# Mutating a minibinder against a PAAR repeat-containing protein

The target is a PAAR repeat-containing protein from Burkholderiaceae.

Target sequence: MKEREIIYWVATVGSTTERGGRISKVSRGAEFDGFKAALVGDTVTCDDGTEAIILDGSGFAAMWADKPFALVGSRLSNGDRIATTPQTAFGIPVKEGVTIPGLFEPGYVAPRASDAGSDHV

Starting binder sequence: SDTPFDIMKNNVKNQSKRMGKKVDEEEVDKKFEKMKEEFEKELKKAKSKEEKKKIVRKYSRKRMKFFQEYMKLQ

The two are predicted to dock like this:
Amino acid sequence: MKEREIIYWVATVGSTTERGGRISKVSRGAEFDGFKAALVGDTVTCDDGTEAIILDGSGFAAMWADKPFALVGSRLSNGDRIATTPQTAFGIPVKEGVTIPGLFEPGYVAPRASDAGSDHV
Amino acid sequence: SDTPFDIMKNNVKNQSKRMGKKVDEEEVDKKFEKMKEEFEKELKKAKSKEEKKKIVRKYSRKRMKFFQEYMKLQ
């Protein structure tokens, strides 16, 4: 039986937000369909000049330069939230009941090798 | 240009190292290369945007399943 599943697509330049913004600039990241990806912890700039920090994203499931990807649904430091994305190449499928460390968790930092199994340190 | 296969291949390697696991990099490289080849073959056969979207979703699931099984995330 197939469990309930949501695919959270990576946010990029061209992503829109719930408060009506549209991301025009990101610091850096991988490219999908010609759109540069937003990363957790990076500043994004919207068309109106508004700047905000990406607070959460893919967590342990996907990282670039040690930062999780921002996703549709990711929160911004100004209280806004990413609503759409123009790219269709890369998404994070999440099945109901499956735990992905750091998924949509603000301030998530993946363990380093010396920090592996943090309850044993 | 970056592909989801290269991103997730590197993610398997890097996240395994963070967990203190030994990584068989050749095995991981081969698995992702095979998935990528199969994806490209299916994509070339697709006749519509709807079929292409289904293929993209299918391989998003395949990459995540491999990642989770390799990491034992469930």

All structures and binding outcomes here are computational estimates, and none has been measured.

## Helix 1 and the target's aromatic residues

The first mutant combines I7->W and R18->L, both in binder helix 1, and predicted binding is much weaker. W7 keeps the isoleucine's contacts with target F32, F69 and F90 and adds A62 and M63. L18 loses the salt bridge to target D66 and the packing against A110 and P111, which may outweigh anything the larger ring offers.

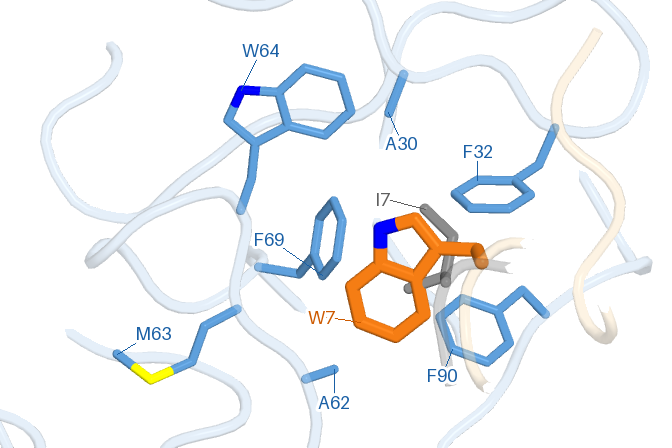
I7->W beside target F32, F69 and F90, with the old side chain gray, the new one orange and target residues blue. The close-ups each come from a single predicted structure, whose polar contacts are dashed; a bond that most other predictions lack is treated as absent in the text.

With I7->V and, in helix 3, M71->F, predicted affinity is higher. V7 retains target F32, F69 and F90 and adds W64, while F71 takes over the methionine's contact with target F60. Binder L73 also gains target P101. A compact valine and a ring against a ring could each contribute. This mutant becomes the parent sequence.

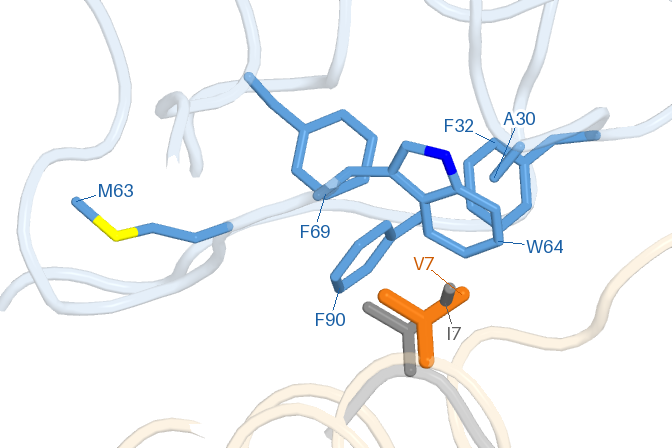
I7->V among target F32, W64, F69 and F90.

## The salt bridges and the start of helix 1

Pairing P4->V in helix 1 with R61->Y in helix 3 is predicted to be deleterious. Valine meets target F32, A89 and F90 as proline does. Tyrosine reaches target I7 but replaces the salt bridge to E5 with a hydrogen bond, so lost charge pairing is one plausible cost.

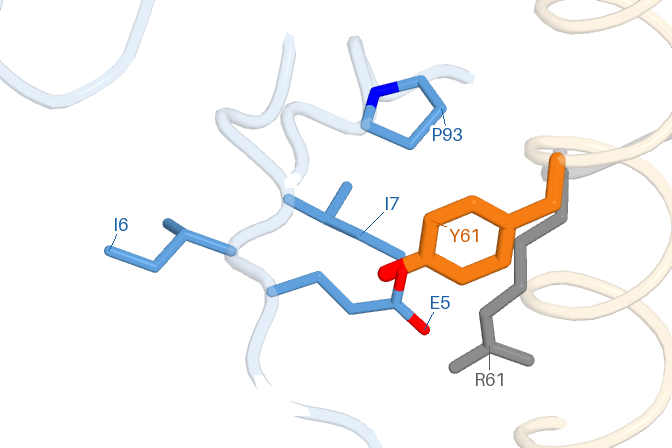
R61->Y beside target E5, I7 and P93.

Q15->V and R18->Y, both in helix 1, give much lower predicted affinity. V15 still lies against target F60 but cannot hydrogen-bond to its backbone through the side chain. Y18 keeps target A110 and P111 while losing R112, A113 and the D66 salt bridge. Both replacements of R18 suggest that its charge matters, though neither is tested alone.

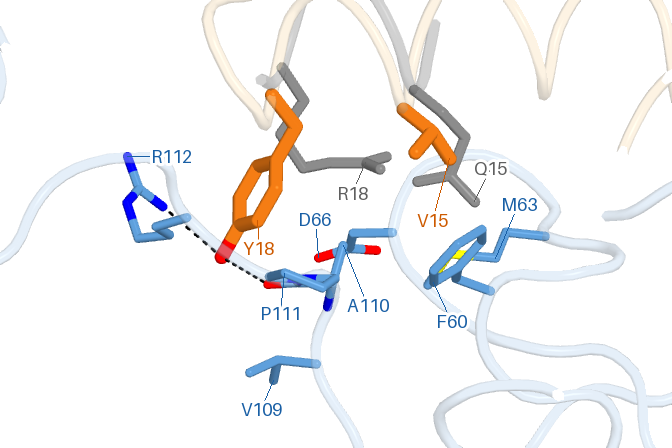
R18->Y and Q15->V with target F60, D66, A110 and P111.

The next mutant carries P4->I and, in the C-terminal tail, L73->Q. Predicted binding is much weaker. I4 keeps the proline's partners, but polar Q73 lets go of target F60 and P101. Binder D2 also loses target A30 and a hydrogen bond to E31, and binder V7 loses target F32, suggesting disturbance at both ends of the chain.

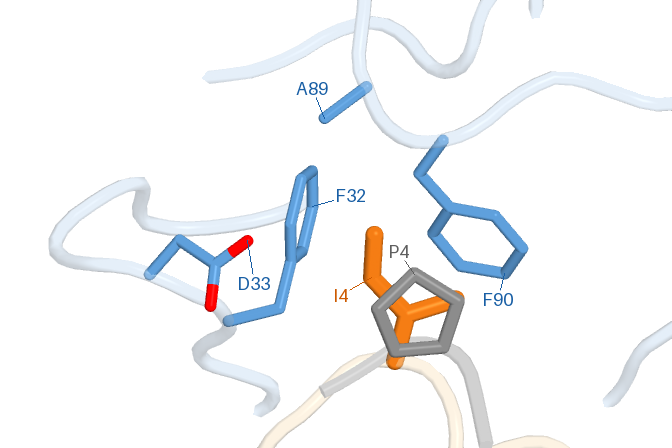
P4->I against target F32, A89 and F90.

For V7->L with R61->Q, predicted affinity is lower. Leucine touches the same target aromatics as valine, gaining no partner for its extra carbon. Q61 hydrogen-bonds to target E5 but gives up the salt bridge and target P93, and binder R57 loses target W9. These losses along helix 3 offer the more visible explanation.

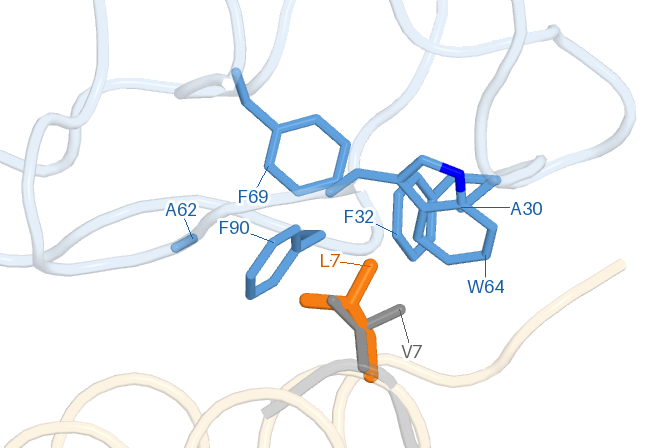
V7->L among target F32, W64, F69 and F90.

## Helix 3 and the binder's N-terminal end

Together, the helix 3 mutations R57->E and F71->L are predicted to be neutral, and the parent sequence stays. E57 rests on the target strand residues I7 and W9 as arginine does, suggesting that reach matters more than charge here. L71 still covers target F60, although binder L73 loses target P101.

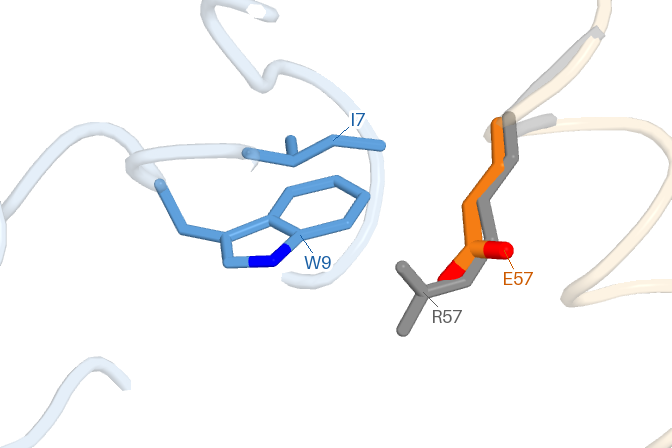
R57->E next to target I7 and W9.

P4->G with R57->T makes predicted binding much weaker. Glycine only grazes target F32 and F90, and the short threonine keeps target I7 but misses W9. Binder M64 also loses target I92. Both mutations remove packing surface, and glycine may additionally loosen the start of helix 1.

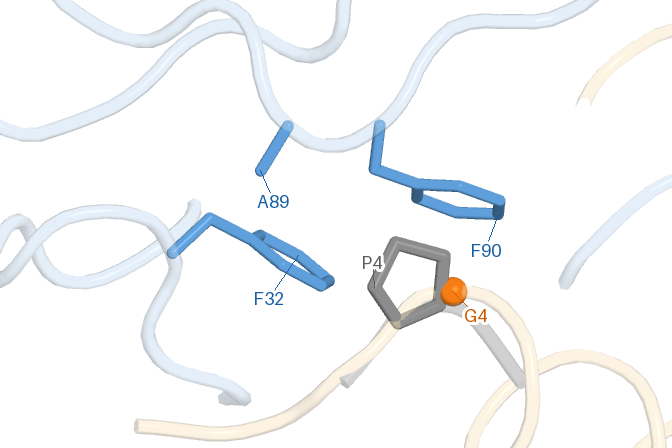
P4->G with target F32, A89 and F90.

Combining S1->D at the N-terminus with P4->Y is predicted to be strongly deleterious. Y4 retains target F32, A89 and F90, but D1 loses the serine's light contact with target E31, D33 and G34. Binder D2 also releases target A30 and E31. Either the added charge or the bulky ring could be displacing this end of the binder.

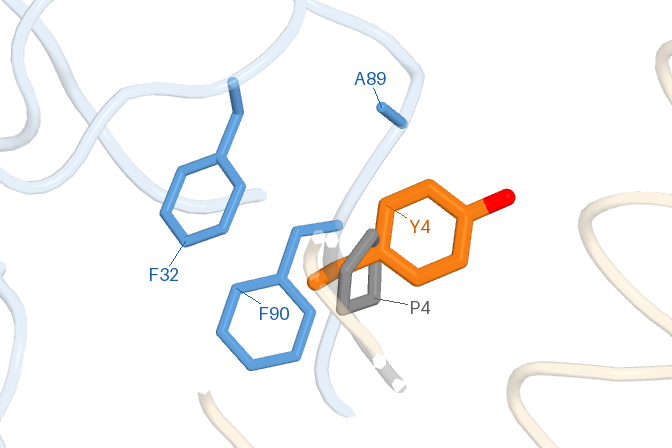
P4->Y beside target F32, A89 and F90.

When P4->A accompanies F67->R in helix 3, predicted affinity is much lower. Alanine holds only target F90, losing F32 and A89. R67 stays against target F60 and A61 and hydrogen-bonds to their backbones, while binder N11 loses its bond to target A61. Reduced packing and a charge in a nonpolar patch are both plausible costs.

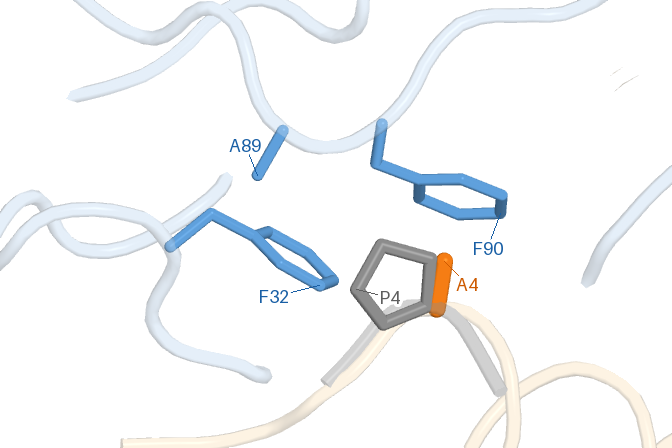
P4->A near target F32, A89 and F90.

## Around target F60 and P93

M19->F in helix 1 and R61->P in helix 3 yield much weaker predicted binding. F19 keeps target F60 and adds P111. P61 retains target P93 but loses the E5 salt bridge, and binder D2 detaches from target A30 and E31. Proline lacks a backbone amide hydrogen, so it may also distort the middle of this helix.

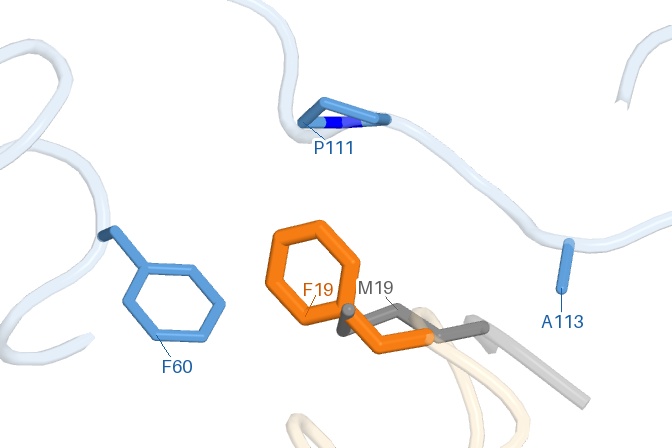
M19->F with target F60, P111 and A113.

Shortening two helix 3 residues, S60->G and Q68->N, leaves predicted affinity about the same. G60 only brushes target P93, where serine packs against it, and N68 keeps a faint contact with target V98 but not I100. The lost contacts appear to contribute little. Neither mutation is kept.

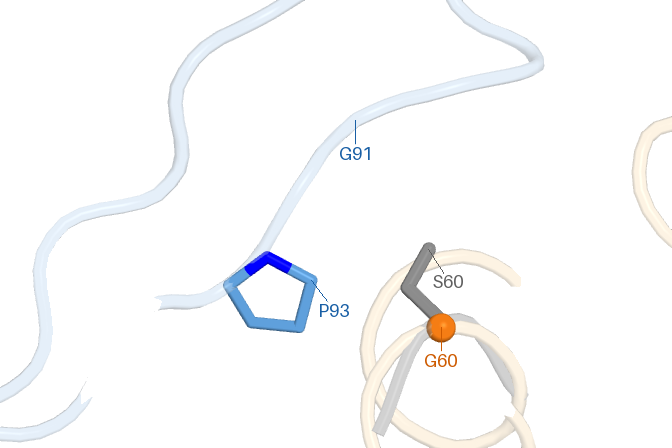
S60->G beside target G91 and P93.

The mutant with N11->Q in helix 1 and M64->F in helix 3 has lower predicted affinity. N11 hydrogen-bonds to the backbone of target A61 and M63, whereas the longer glutamine bonds to target F60, and binder Q15 loses its own bond there. F64 keeps target P93 and trades I92 for A61 and I100. Either larger side chain may upset the fit.

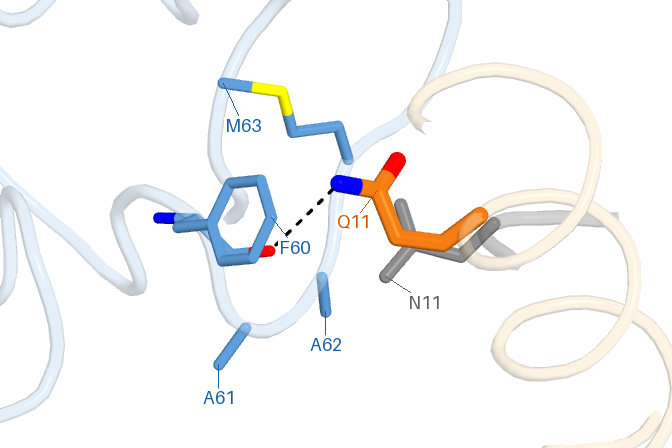
N11->Q along target F60, A61, A62 and M63.

R63->M and M64->N, neighbors in helix 3, are jointly predicted to be deleterious. M63 loses the arginine's marginal contact with target A89 and F90. N64 gains a hydrogen bond to the backbone of target P93 but no longer reaches I92, and that bond may be a poor exchange for the methionine's nonpolar surface.

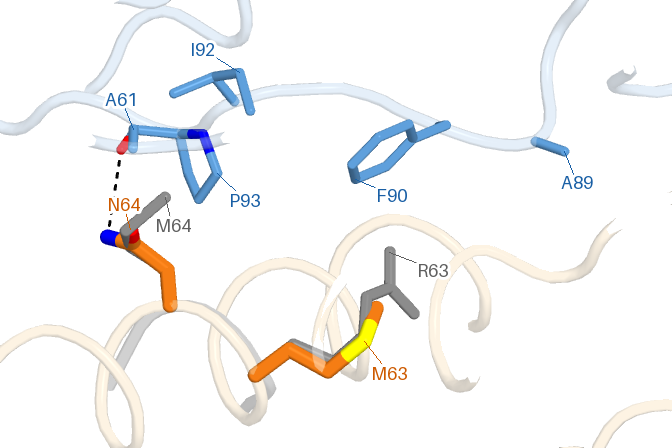
M64->N and R63->M with target A89, F90, I92 and P93.

## The chain ends and the target's loops

With S1->K and F71->L, predicted binding is much weaker. K1 loses the serine's light contact with target E31, D33 and G34. L71 now barely reaches target F60, and binder L73 loses target P101. The earlier neutral mutant also carries F71->L, which casts suspicion on the lysine, but leucine packs better there, so the cause remains uncertain.

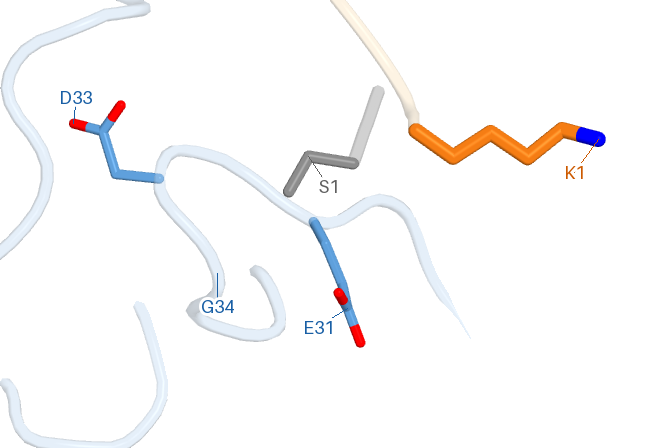
S1->K near target E31, D33 and G34.

M8->Q in helix 1 with S60->A in helix 3 is predicted to be beneficial. Q8 preserves the methionine's contact with target F90 and adds a hydrogen bond to the backbone of A61, although binder N11 loses its bond to target M63. Alanine sits against target P93 as serine does and generally favors a helix more. Either could explain the gain, and both enter the parent sequence.

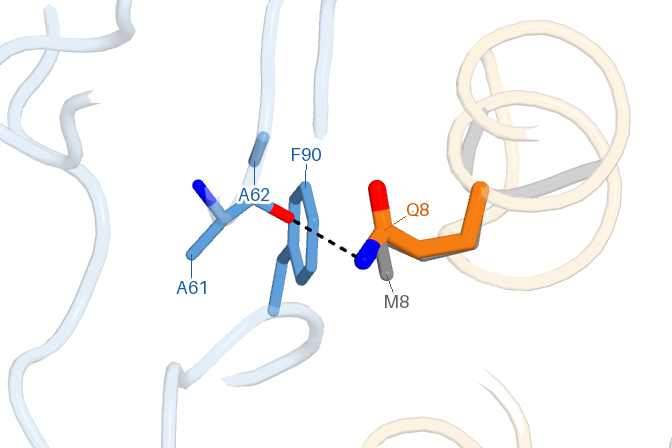
M8->Q beside target A61, A62 and F90.

## The middle of helices 1 and 3

Against the updated parent sequence, M19->N plus R63->F gives much lower predicted affinity. Methionine packs against target F60 and V121, whereas asparagine only skims F60 and P111. Binder Q15 also loses its hydrogen bond to target F60. F63 finds no steady partner, but the arginine's contacts are already faint, so lost packing at position 19 seems the likelier cause.

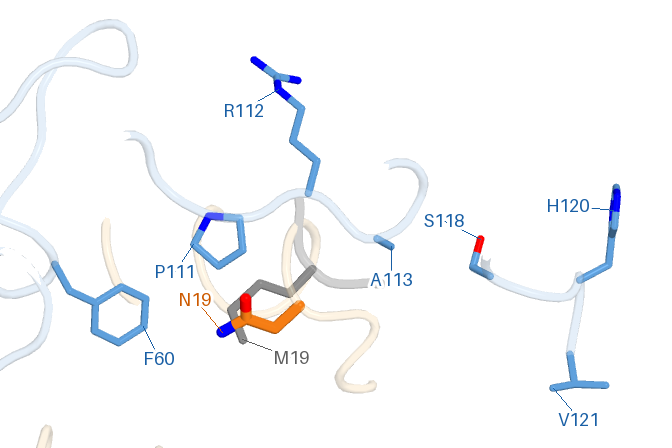
M19->N with target F60, P111 and V121.

Q8->L and Q15->L leave predicted binding essentially unchanged and are not carried forward. The leucines give up hydrogen bonds to the backbone of target A61 and F60, with L8 moving from target F90 to A62 and L15 staying on F60. New bonds from binder N11 to target M63 and from binder R18 to target A110 may compensate.

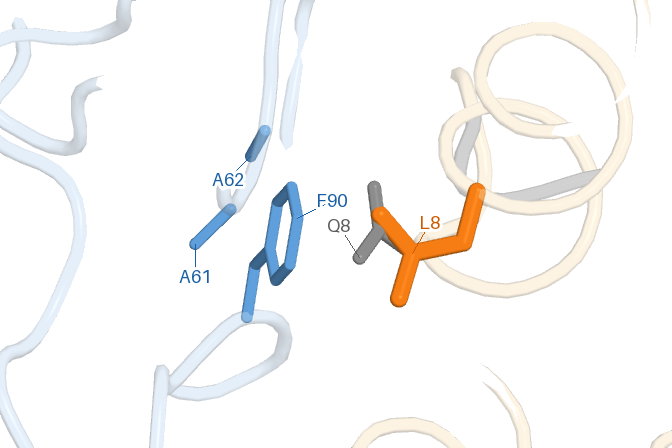
Q8->L near target A61, A62 and F90.

For R61->N with Q68->A, predicted binding is weaker. N61 touches target P93 and K95 but offers E5 a hydrogen bond in place of the salt bridge. A68 loses only a glancing contact with target I100, and binder P4 loses target A89. As with the other replacements of R61, the missing charge is a likely contributor.

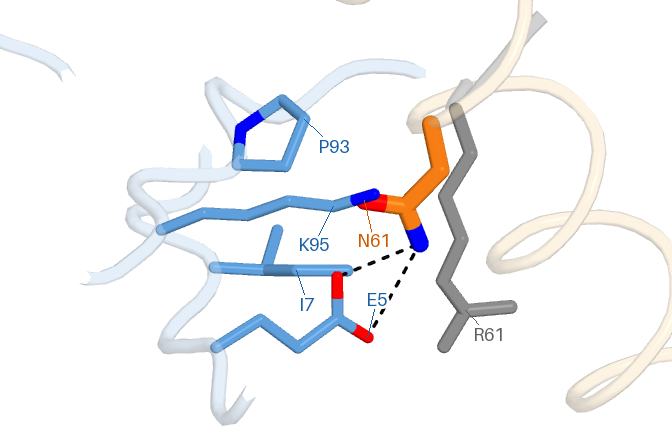
R61->N among target E5, P93 and K95.

## What this target wants from a binder

The best design carries I7->V, M8->Q, S60->A and M71->F. Its predicted binding is much stronger than that of the starting design, and its interface is modelled with confidence.

Final binder sequence: SDTPFDVQKNNVKNQSKRMGKKVDEEEVDKKFEKMKEEFEKELKKAKSKEEKKKIVRKYARKRMKFFQEYFKLQ

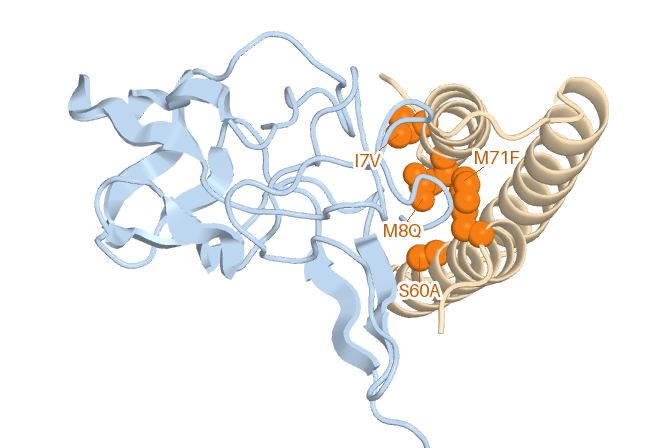
The whole final complex, with the target pale blue, the binder pale orange and side chains that differ from the start as orange spheres.

Because the mutations come in pairs, preferences at single positions are inferences. The predictions favor compact nonpolar residues against the target's aromatic cluster, with binder P4 on target F32 and F90, and binder V7 also reaching W64 and F69. Around target F60 they favor substantial hydrophobic side chains, supplied by binder M19, F67, F71 and L73. Binder A60 and M64 provide nonpolar surface for target P93.

The favored polar anchors are binder R18 and R61, paired with target D66 and E5. Binder Q8, N11 and Q15 hydrogen-bond to the target backbone at F60 and A61, although leucines at 8 and 15 together are tolerated. Binder S1 and D2 hold the target loop from A30 to G34, and position 57 appears to need enough length to reach target W9.

The predictions argue against replacing binder P4, charging position 1, removing either salt bridge, or putting polar residues at binder positions 19, 64, 67 and 73. A new contact or hydrogen bond is often not enough to improve predicted binding when one of these features is lost.